Engineer: The target is a nuclear transport factor 2 family protein from Methylophaga: MINDIAQFVESWLTAWNQHDLPEIMSHYSDKLEIYSPMLIKLGITATGKLQGKPVIAEYWQQALIKFPDLHFKLSQVTVGVDCLAISYQSVLNLPATEIMFWDTTGQIYKVIACYGVDRENTL

The starting binder is a nanobody: QVQLQESGGGLVQAGGSLRLSCAASGTLRNIINMGWYRQAPGKEREFVAAIGSAGRTGYADSVKGRFTISRDNAKNTVYLQMNSLKPEDTAVYYCAVAKMPGRTYLFDEYWGQGTQVTVSS

Backbone model:
């Protein structure tokens, strides 16, 4: 049960922006699964799906080490049925949206990560 | 397109030091990070160190405290200072750049040809 969306989002962003893996993981269920095209790009899985909190924590730890300038700047939050979408800018202002589903205890058990398509030619 | 040229590899005795350099040229816009990977014979390529454009660094556990990554932004060059070298550091070391392409939202990686580092016991 996420009763304060603004507080959840602030806590989540702070944890990621401080590269604080234990605090990041505290937002998530032991049954967490994530879907991300980044998993395919990085060769972690062929399907883009990763399941299990310890395995996902290792993936996120390595990402934080490999991308030491990782920093999320909030763009928008929208709320659905037992879910929310956090839209933010990541490295080099790349737009990203994570759709997060929470269980009855308020822990996130499923994440769908989506990334923007930059159709502008930037010189 | 990014071209990477590594230098500074060679043979060194255990306990010794080497400094690797990697000069980047070509289209250098939108670089996310620069870094080093290594591959020993019969093993998969593994991450060593990375440095972001703001200067923050990340290291593999196996090299923390012994290796230092740095960059010279004016020369688009990244360095790896390797101290207290061990025989298990023997590998081909590859420079890598992660860069955002103009037509997709995922980054591309560009790799150098590699430079051999051999640490004798």
């Amino acid at each position: 049960m996420i009763n304060d969306i603004a507080q959840f989002v602030e806590s989540w962003l702070t944890a990621w922006n401080q590269h604080d893996l234990p605090e990041i993981m505290s937002h998530y269920s032991d049954k967490l699964e994530i879907y991300s095209p980044m998993l395919i790009k990085l060769g972690i899985t062929a399907t883009g799906k990763l399941q299990g909190k310890p395995v996902i924590a290792e993936y996120w730890q390595q990402a934080l080490i490999k991308f030491p300038d990782l920093h999320f700047k909030l763009s928008q939050v929208t709320v659905g049925v037992d879910c929310l979408a956090i839209s933010y800018q990541s490295v080099l202002n790349l737009p990203a949206t994570e759709i997060m589903f929470w269980d009855t205890t308020g822990q996130i058990y499923k994440v769908i990560a989506c990334y923007g398509v930059d159709r502008e030619n930037t010189l | 397109q990014v071209q990477l040229q590594e230098s500074g590899g060679g043979l060194v005795q255990a306990g010794g030091s080497l400094r690797l350099s990697c000069a980047a040229s070509g289209t250098l816009r939108n670089i996310i990070n620069m870094g080093w990977y290594r591959q020993a014979p019969g093993k998969e390529r593994e991450f060593v160190a990375a440095i972001g454009s703001a200067g923050r660094t990340g290291y593999a556990d196996s090299v923390k405290g012994r290796f230092t990554i740095s960059r010279d932004n004016a020369k688009n060059t990244v360095y790896l200072q390797m101290n207290s070298l061990k025989p298990e550091d023997t590998a081909v070391y590859y420079c890598a750049v992660a860069k955002m392409p103009g037509r997709t939202y995922l980054f591309d990686e560009y790799w150098g040809q590699g430079t051999q580092v051999t640490v004798s016991s």

How does it sit, numbering each chain sequentially?

Analyst: Binder CDR1 lies against target K66, F67, V91 and L92, while the CDR2 backbone hydrogen-bonds to target D69. In CDR3, Y105, L106 and F107 cover a patch including target M38, K41, L42 and Y115. All structures and outcomes here come from computation, not experiment.

Engineer: That design is our template, the best so far. Does M100→K in CDR3 raise, lower or preserve binding?

Analyst: Predicted binding is preserved, and the template stays. Lysine packs against target L92 and L94 as methionine does, probably through its long carbon chain. It adds a hydrogen bond to the L92 backbone, but binder D108 loses its salt bridge to target K41.

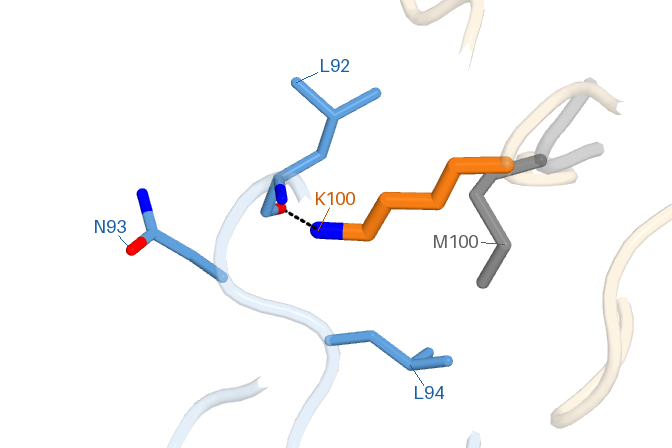
M100→K is shown with the old side chain gray, the new one orange, and target L92, N93 and L94 blue. These views use one predicted model apiece and draw its polar contacts as dashes; the text counts only contacts that most of the models share.

Engineer: With A54→R/R56→V in CDR2, does the binder attach better?

Analyst: No, it is predicted to attach less well. Binder R54 gains a salt bridge to target D69, and V56 keeps arginine's packing against target P68 and D69. These contacts don't explain the decline.

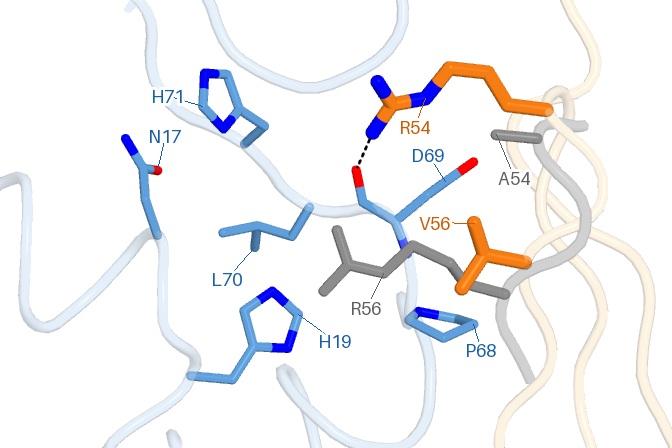
A54→R/R56→V is shown near target H19, P68 and D69.

Engineer: How does G52→R in CDR2 change engagement?

Analyst: It greatly weakens modelled engagement. Glycine only grazes target P68 and D69, and with arginine the binder cannot be reliably placed. There may be no room for a long side chain.

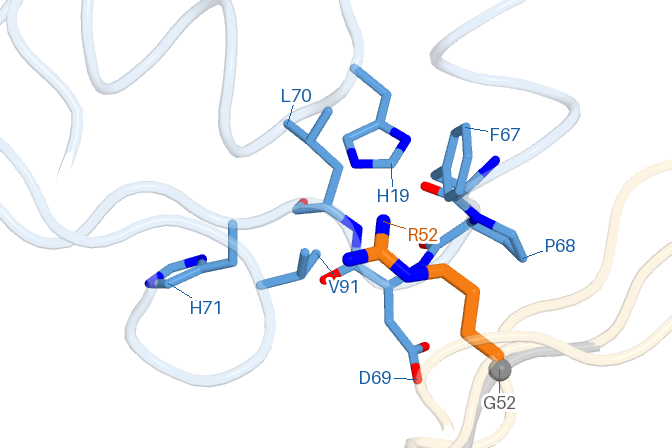
G52→R is overlaid on the template's pose near target F67, P68 and D69.

Engineer: True or false: R103→L in CDR3 favors binding.

Analyst: False; it is expected to disfavor binding. Arginine only brushes target D118, and leucine brushes D118 and N121. Losing a positive charge near the aspartate might matter, but such faint contacts settle little.

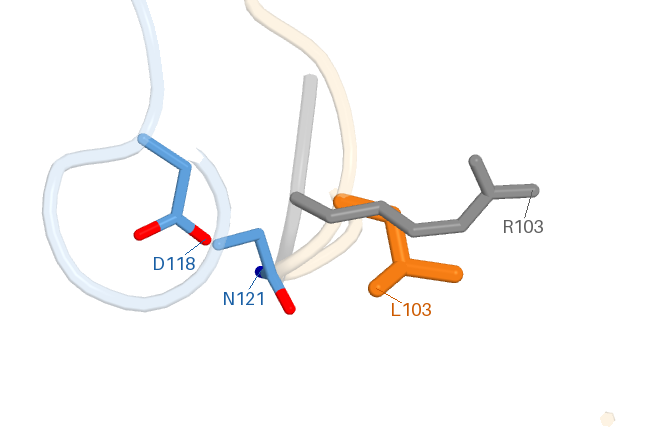
R103→L is shown beside target D118 and N121.

Engineer: Does G58→F in CDR2 raise, lower or preserve binding?

Analyst: It lowers predicted binding. Where glycine hardly reaches the target, the ring packs against H19, L64, I65 and P68. However, the pose shifts, separating binder I32, N33 and F47 from target L92, F67 and K66 respectively, which may outweigh the gains.

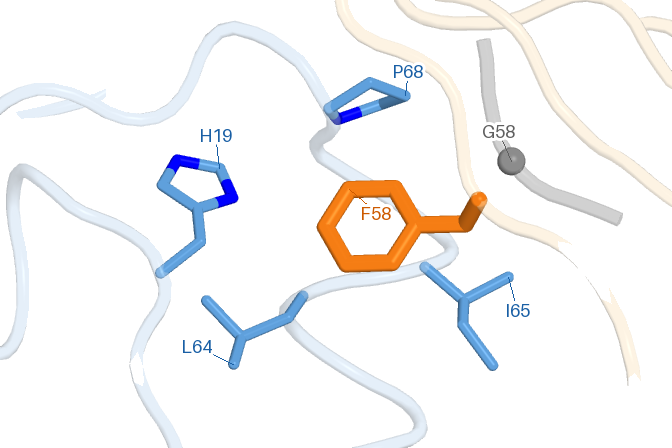
G58→F is shown with target H19, L64, I65 and P68.

Engineer: Does the candidate with I31→F/N33→R in CDR1 attach better?

Analyst: No, less well in the prediction. Binder position 31 stays at the fringe of target L92, while R33 keeps packing against target F67 but lacks asparagine's hydrogen bond to the K66 backbone. Binder D108's salt bridge also goes. Neither substitution can be blamed alone.

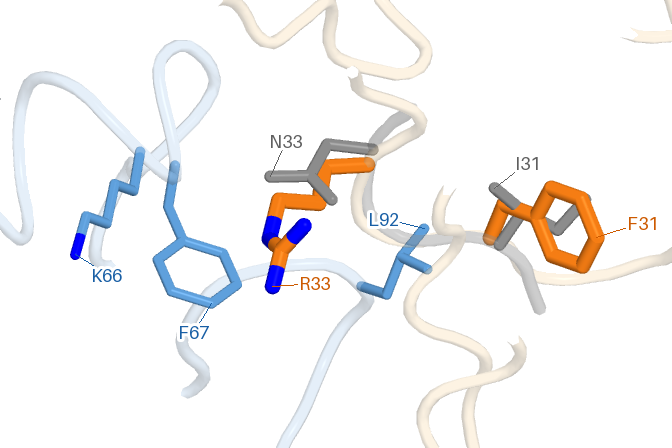
I31→F/N33→R is shown with target K66, F67 and L92.

Engineer: What does A50→Y/G52→Q in CDR2 do to engagement?

Analyst: Computed engagement weakens sharply, leaving no dependable pose. In the template, the small A50 rests against target K66. Enlarging both binder residues plausibly crowds this stretch of the target.

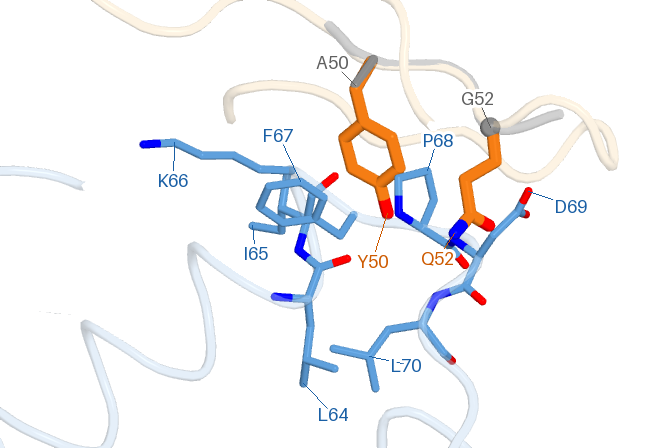
A50→Y/G52→Q is overlaid on the template's pose near target K66, P68 and D69.

Engineer: True or false: G58→L favors binding.

Analyst: False; it strongly disfavors predicted binding. Glycine's light touch on target I65 and P68 gives way to an uncertain placement, so there are no contacts to interpret.

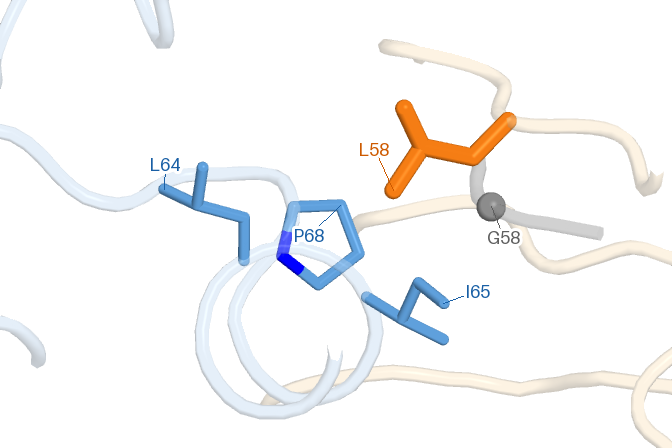
G58→L is shown near target L64, I65 and P68.

Engineer: Does F107→L in CDR3 raise, lower or preserve binding?

Analyst: It lowers modelled binding. Leucine still meets target M38, L42 and F67, but the backbone hydrogen bond to target K41 disappears. The ring may help position the loop for that bond.

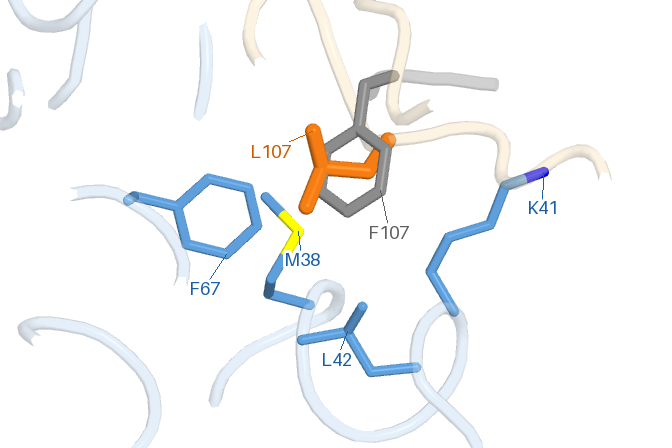
F107→L is shown with target M38, K41, L42 and F67.

Engineer: After R56→G/A98→F, in CDR2 and CDR3, does the binder attach better?

Analyst: Yes, it is predicted to attach better, and this becomes the template. Binder G56 trades arginine's packing against target P68 and D69 for a backbone hydrogen bond to D69, against which binder A54 now packs. Glycine may let the loop settle closer. Binder A98 grazes target F67, while F98 has no consistent contact, but the substitutions' contributions cannot be separated.

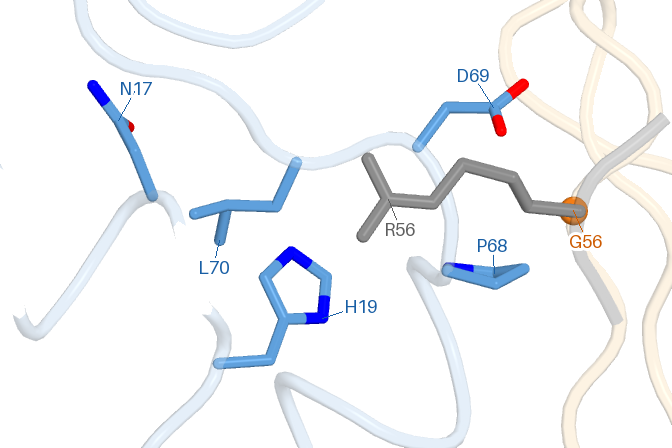
R56→G is shown near target H19, P68 and D69.

Engineer: How does A54→L change engagement?

Analyst: It weakens predicted engagement. Leucine keeps alanine's packing and backbone hydrogen bond with target D69, so the contacts offer no clear cause.

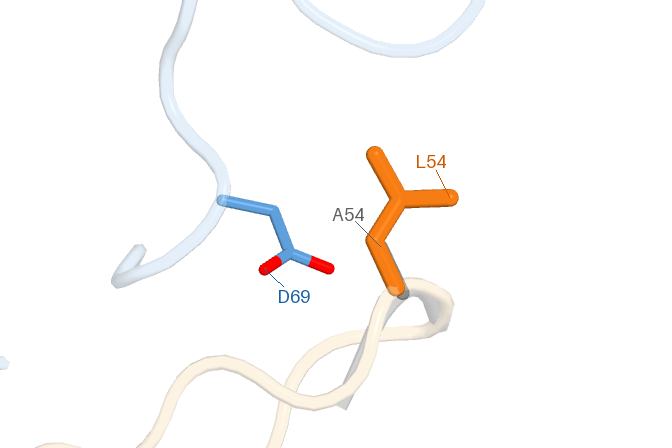
A54→L is shown beside target D69.

Engineer: True or false: S53→G/L106→H, in CDR2 and CDR3, favors binding.

Analyst: False; computed binding is about the same, so the template stands. Glycine retains serine's backbone hydrogen bond to target D69. Histidine gives up leucine's packing against target P37, M38, K41 and Y115, perhaps offset by new contacts from binder R103 and T104.

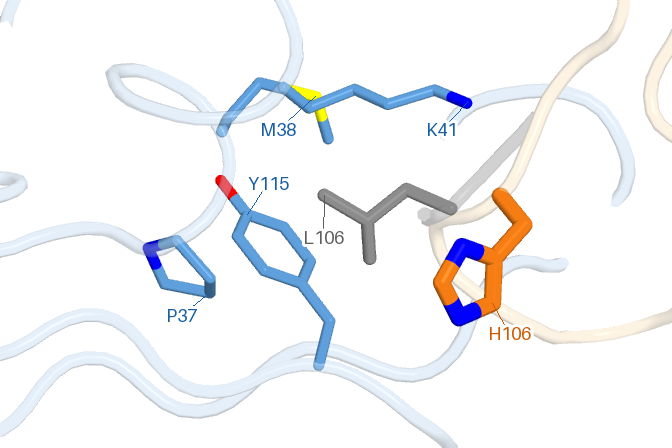
L106→H is shown with target P37, M38, K41 and Y115.

Engineer: Does F107→I raise, lower or preserve binding?

Analyst: It lowers expected binding. Isoleucine keeps target M38 but loses packing against K41 and L42, along with the backbone hydrogen bond to K41. As with leucine, hydrophobicity alone seems unable to replace the ring.

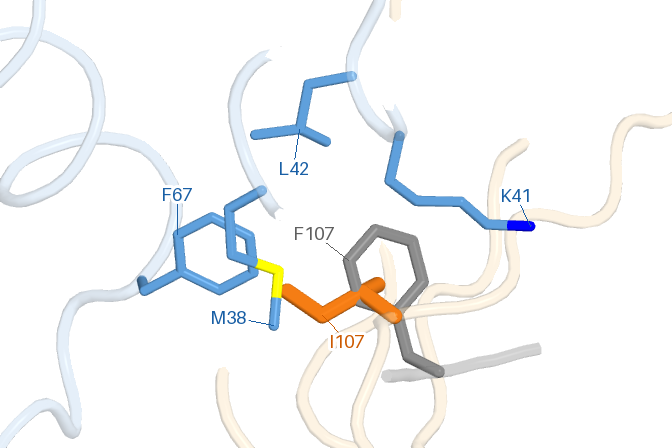
F107→I is shown with target M38, K41, L42 and F67.

Engineer: With G58→Y, does the binder attach better?

Analyst: Yes, modelled attachment improves, making this candidate the template. Tyrosine packs against target H19, Q61, L64 and I65, a mostly helical surface that glycine scarcely reaches. The pose shifts, bringing binder F98 onto target K66 and drawing binder I32 off target V91 and L92. A ring with a hydroxyl may suit this partly polar patch, though the phenylalanine candidate has a different template, so the hydroxyl's role is not isolated.

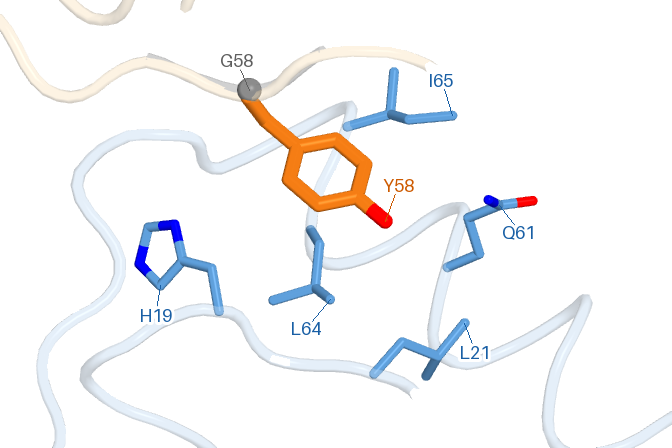
G58→Y is shown near target H19, Q61, L64 and I65, with the old binder laid onto the new pose.

Engineer: How does Y58→L change engagement?

Analyst: Predicted engagement is far weaker. Leucine holds target L64 and I65 but loses H19 and Q61, suggesting that its shorter, branched shape cannot span the patch.

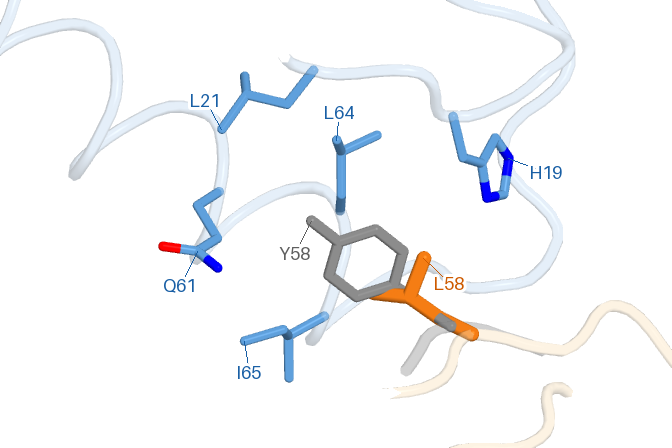
Y58→L is shown with target H19, Q61, L64 and I65.

Engineer: True or false: S53→E favors binding.

Analyst: True, by prediction, and it joins the template. Both residues hydrogen-bond to target D69 through the backbone, so the contacts leave the gain unexplained.

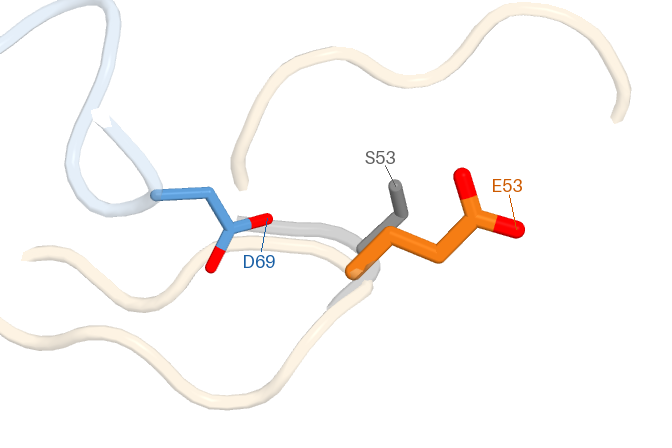
S53→E is shown beside target D69.

Engineer: Does Y58→N raise, lower or preserve binding?

Analyst: It lowers computed binding greatly. Asparagine hydrogen-bonds to the backbone of target L64 but forfeits tyrosine's packing and the hydrogen bond to target Q61 present in this template. The pose moves, and binder T57 loses its backbone bond to target H19. Polarity without the ring appears insufficient.

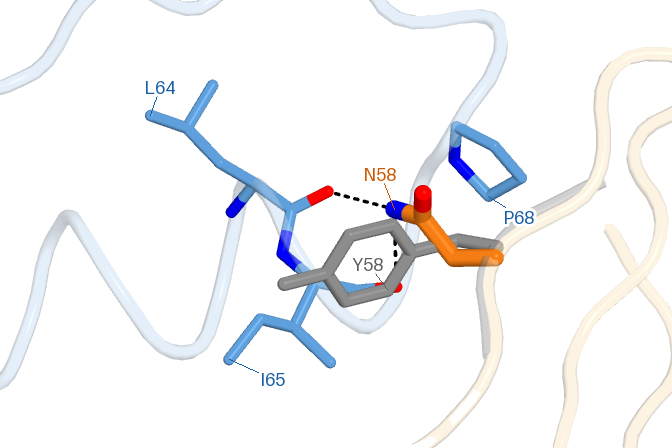
Y58→N is shown near target L64, I65 and P68, with the old binder laid onto the new pose.

Engineer: Which design is best overall?

Analyst: The one carrying S53→E/R56→G/G58→Y/A98→F: QVQLQESGGGLVQAGGSLRLSCAASGTLRNIINMGWYRQAPGKEREFVAAIGEAGGTYYADSVKGRFTISRDNAKNTVYLQMNSLKPEDTAVYYCAVFKMPGRTYLFDEYWGQGTQVTVSS

Its predicted binding is far better than the starting design's, and its interface is modelled with confidence.

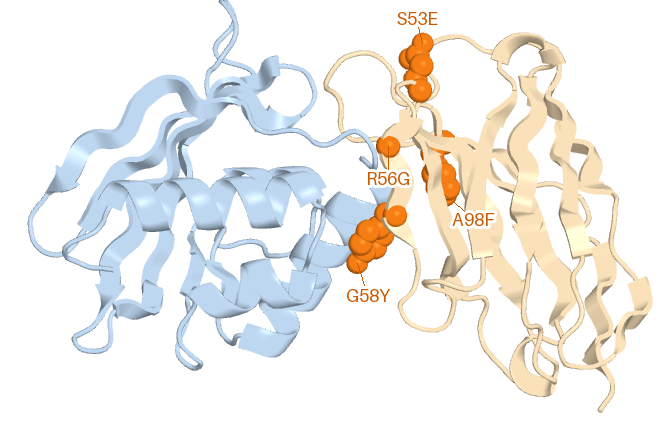
The final complex shows the target pale blue, the binder pale orange, and side chains differing from the start as orange spheres.

Engineer: What does this target want from a binder?

Analyst: The predictions favor a CDR2 whose backbone, from positions 53 to 56, hydrogen-bonds to target D69, with glutamate at 53 and small residues at 50, 52, 54 and 56. They favor tyrosine at binder 58, spanning target H19, Q61, L64 and I65.

Binder N33 bonds to the backbone of target K66, and aromatic residues supply much of the remaining packing. Binder F98 meets target K66, binder Y105 covers target M38, K41, L42, F67 and L92, and binder F107 ends up against target K66 and F67.

The predictions argue against long side chains at binder 52, leucine or asparagine at 58, and leucine at 54. They also disfavor leucine at 103 and either leucine or isoleucine at 107, though those comparisons precede the shift in pose that comes with Y58.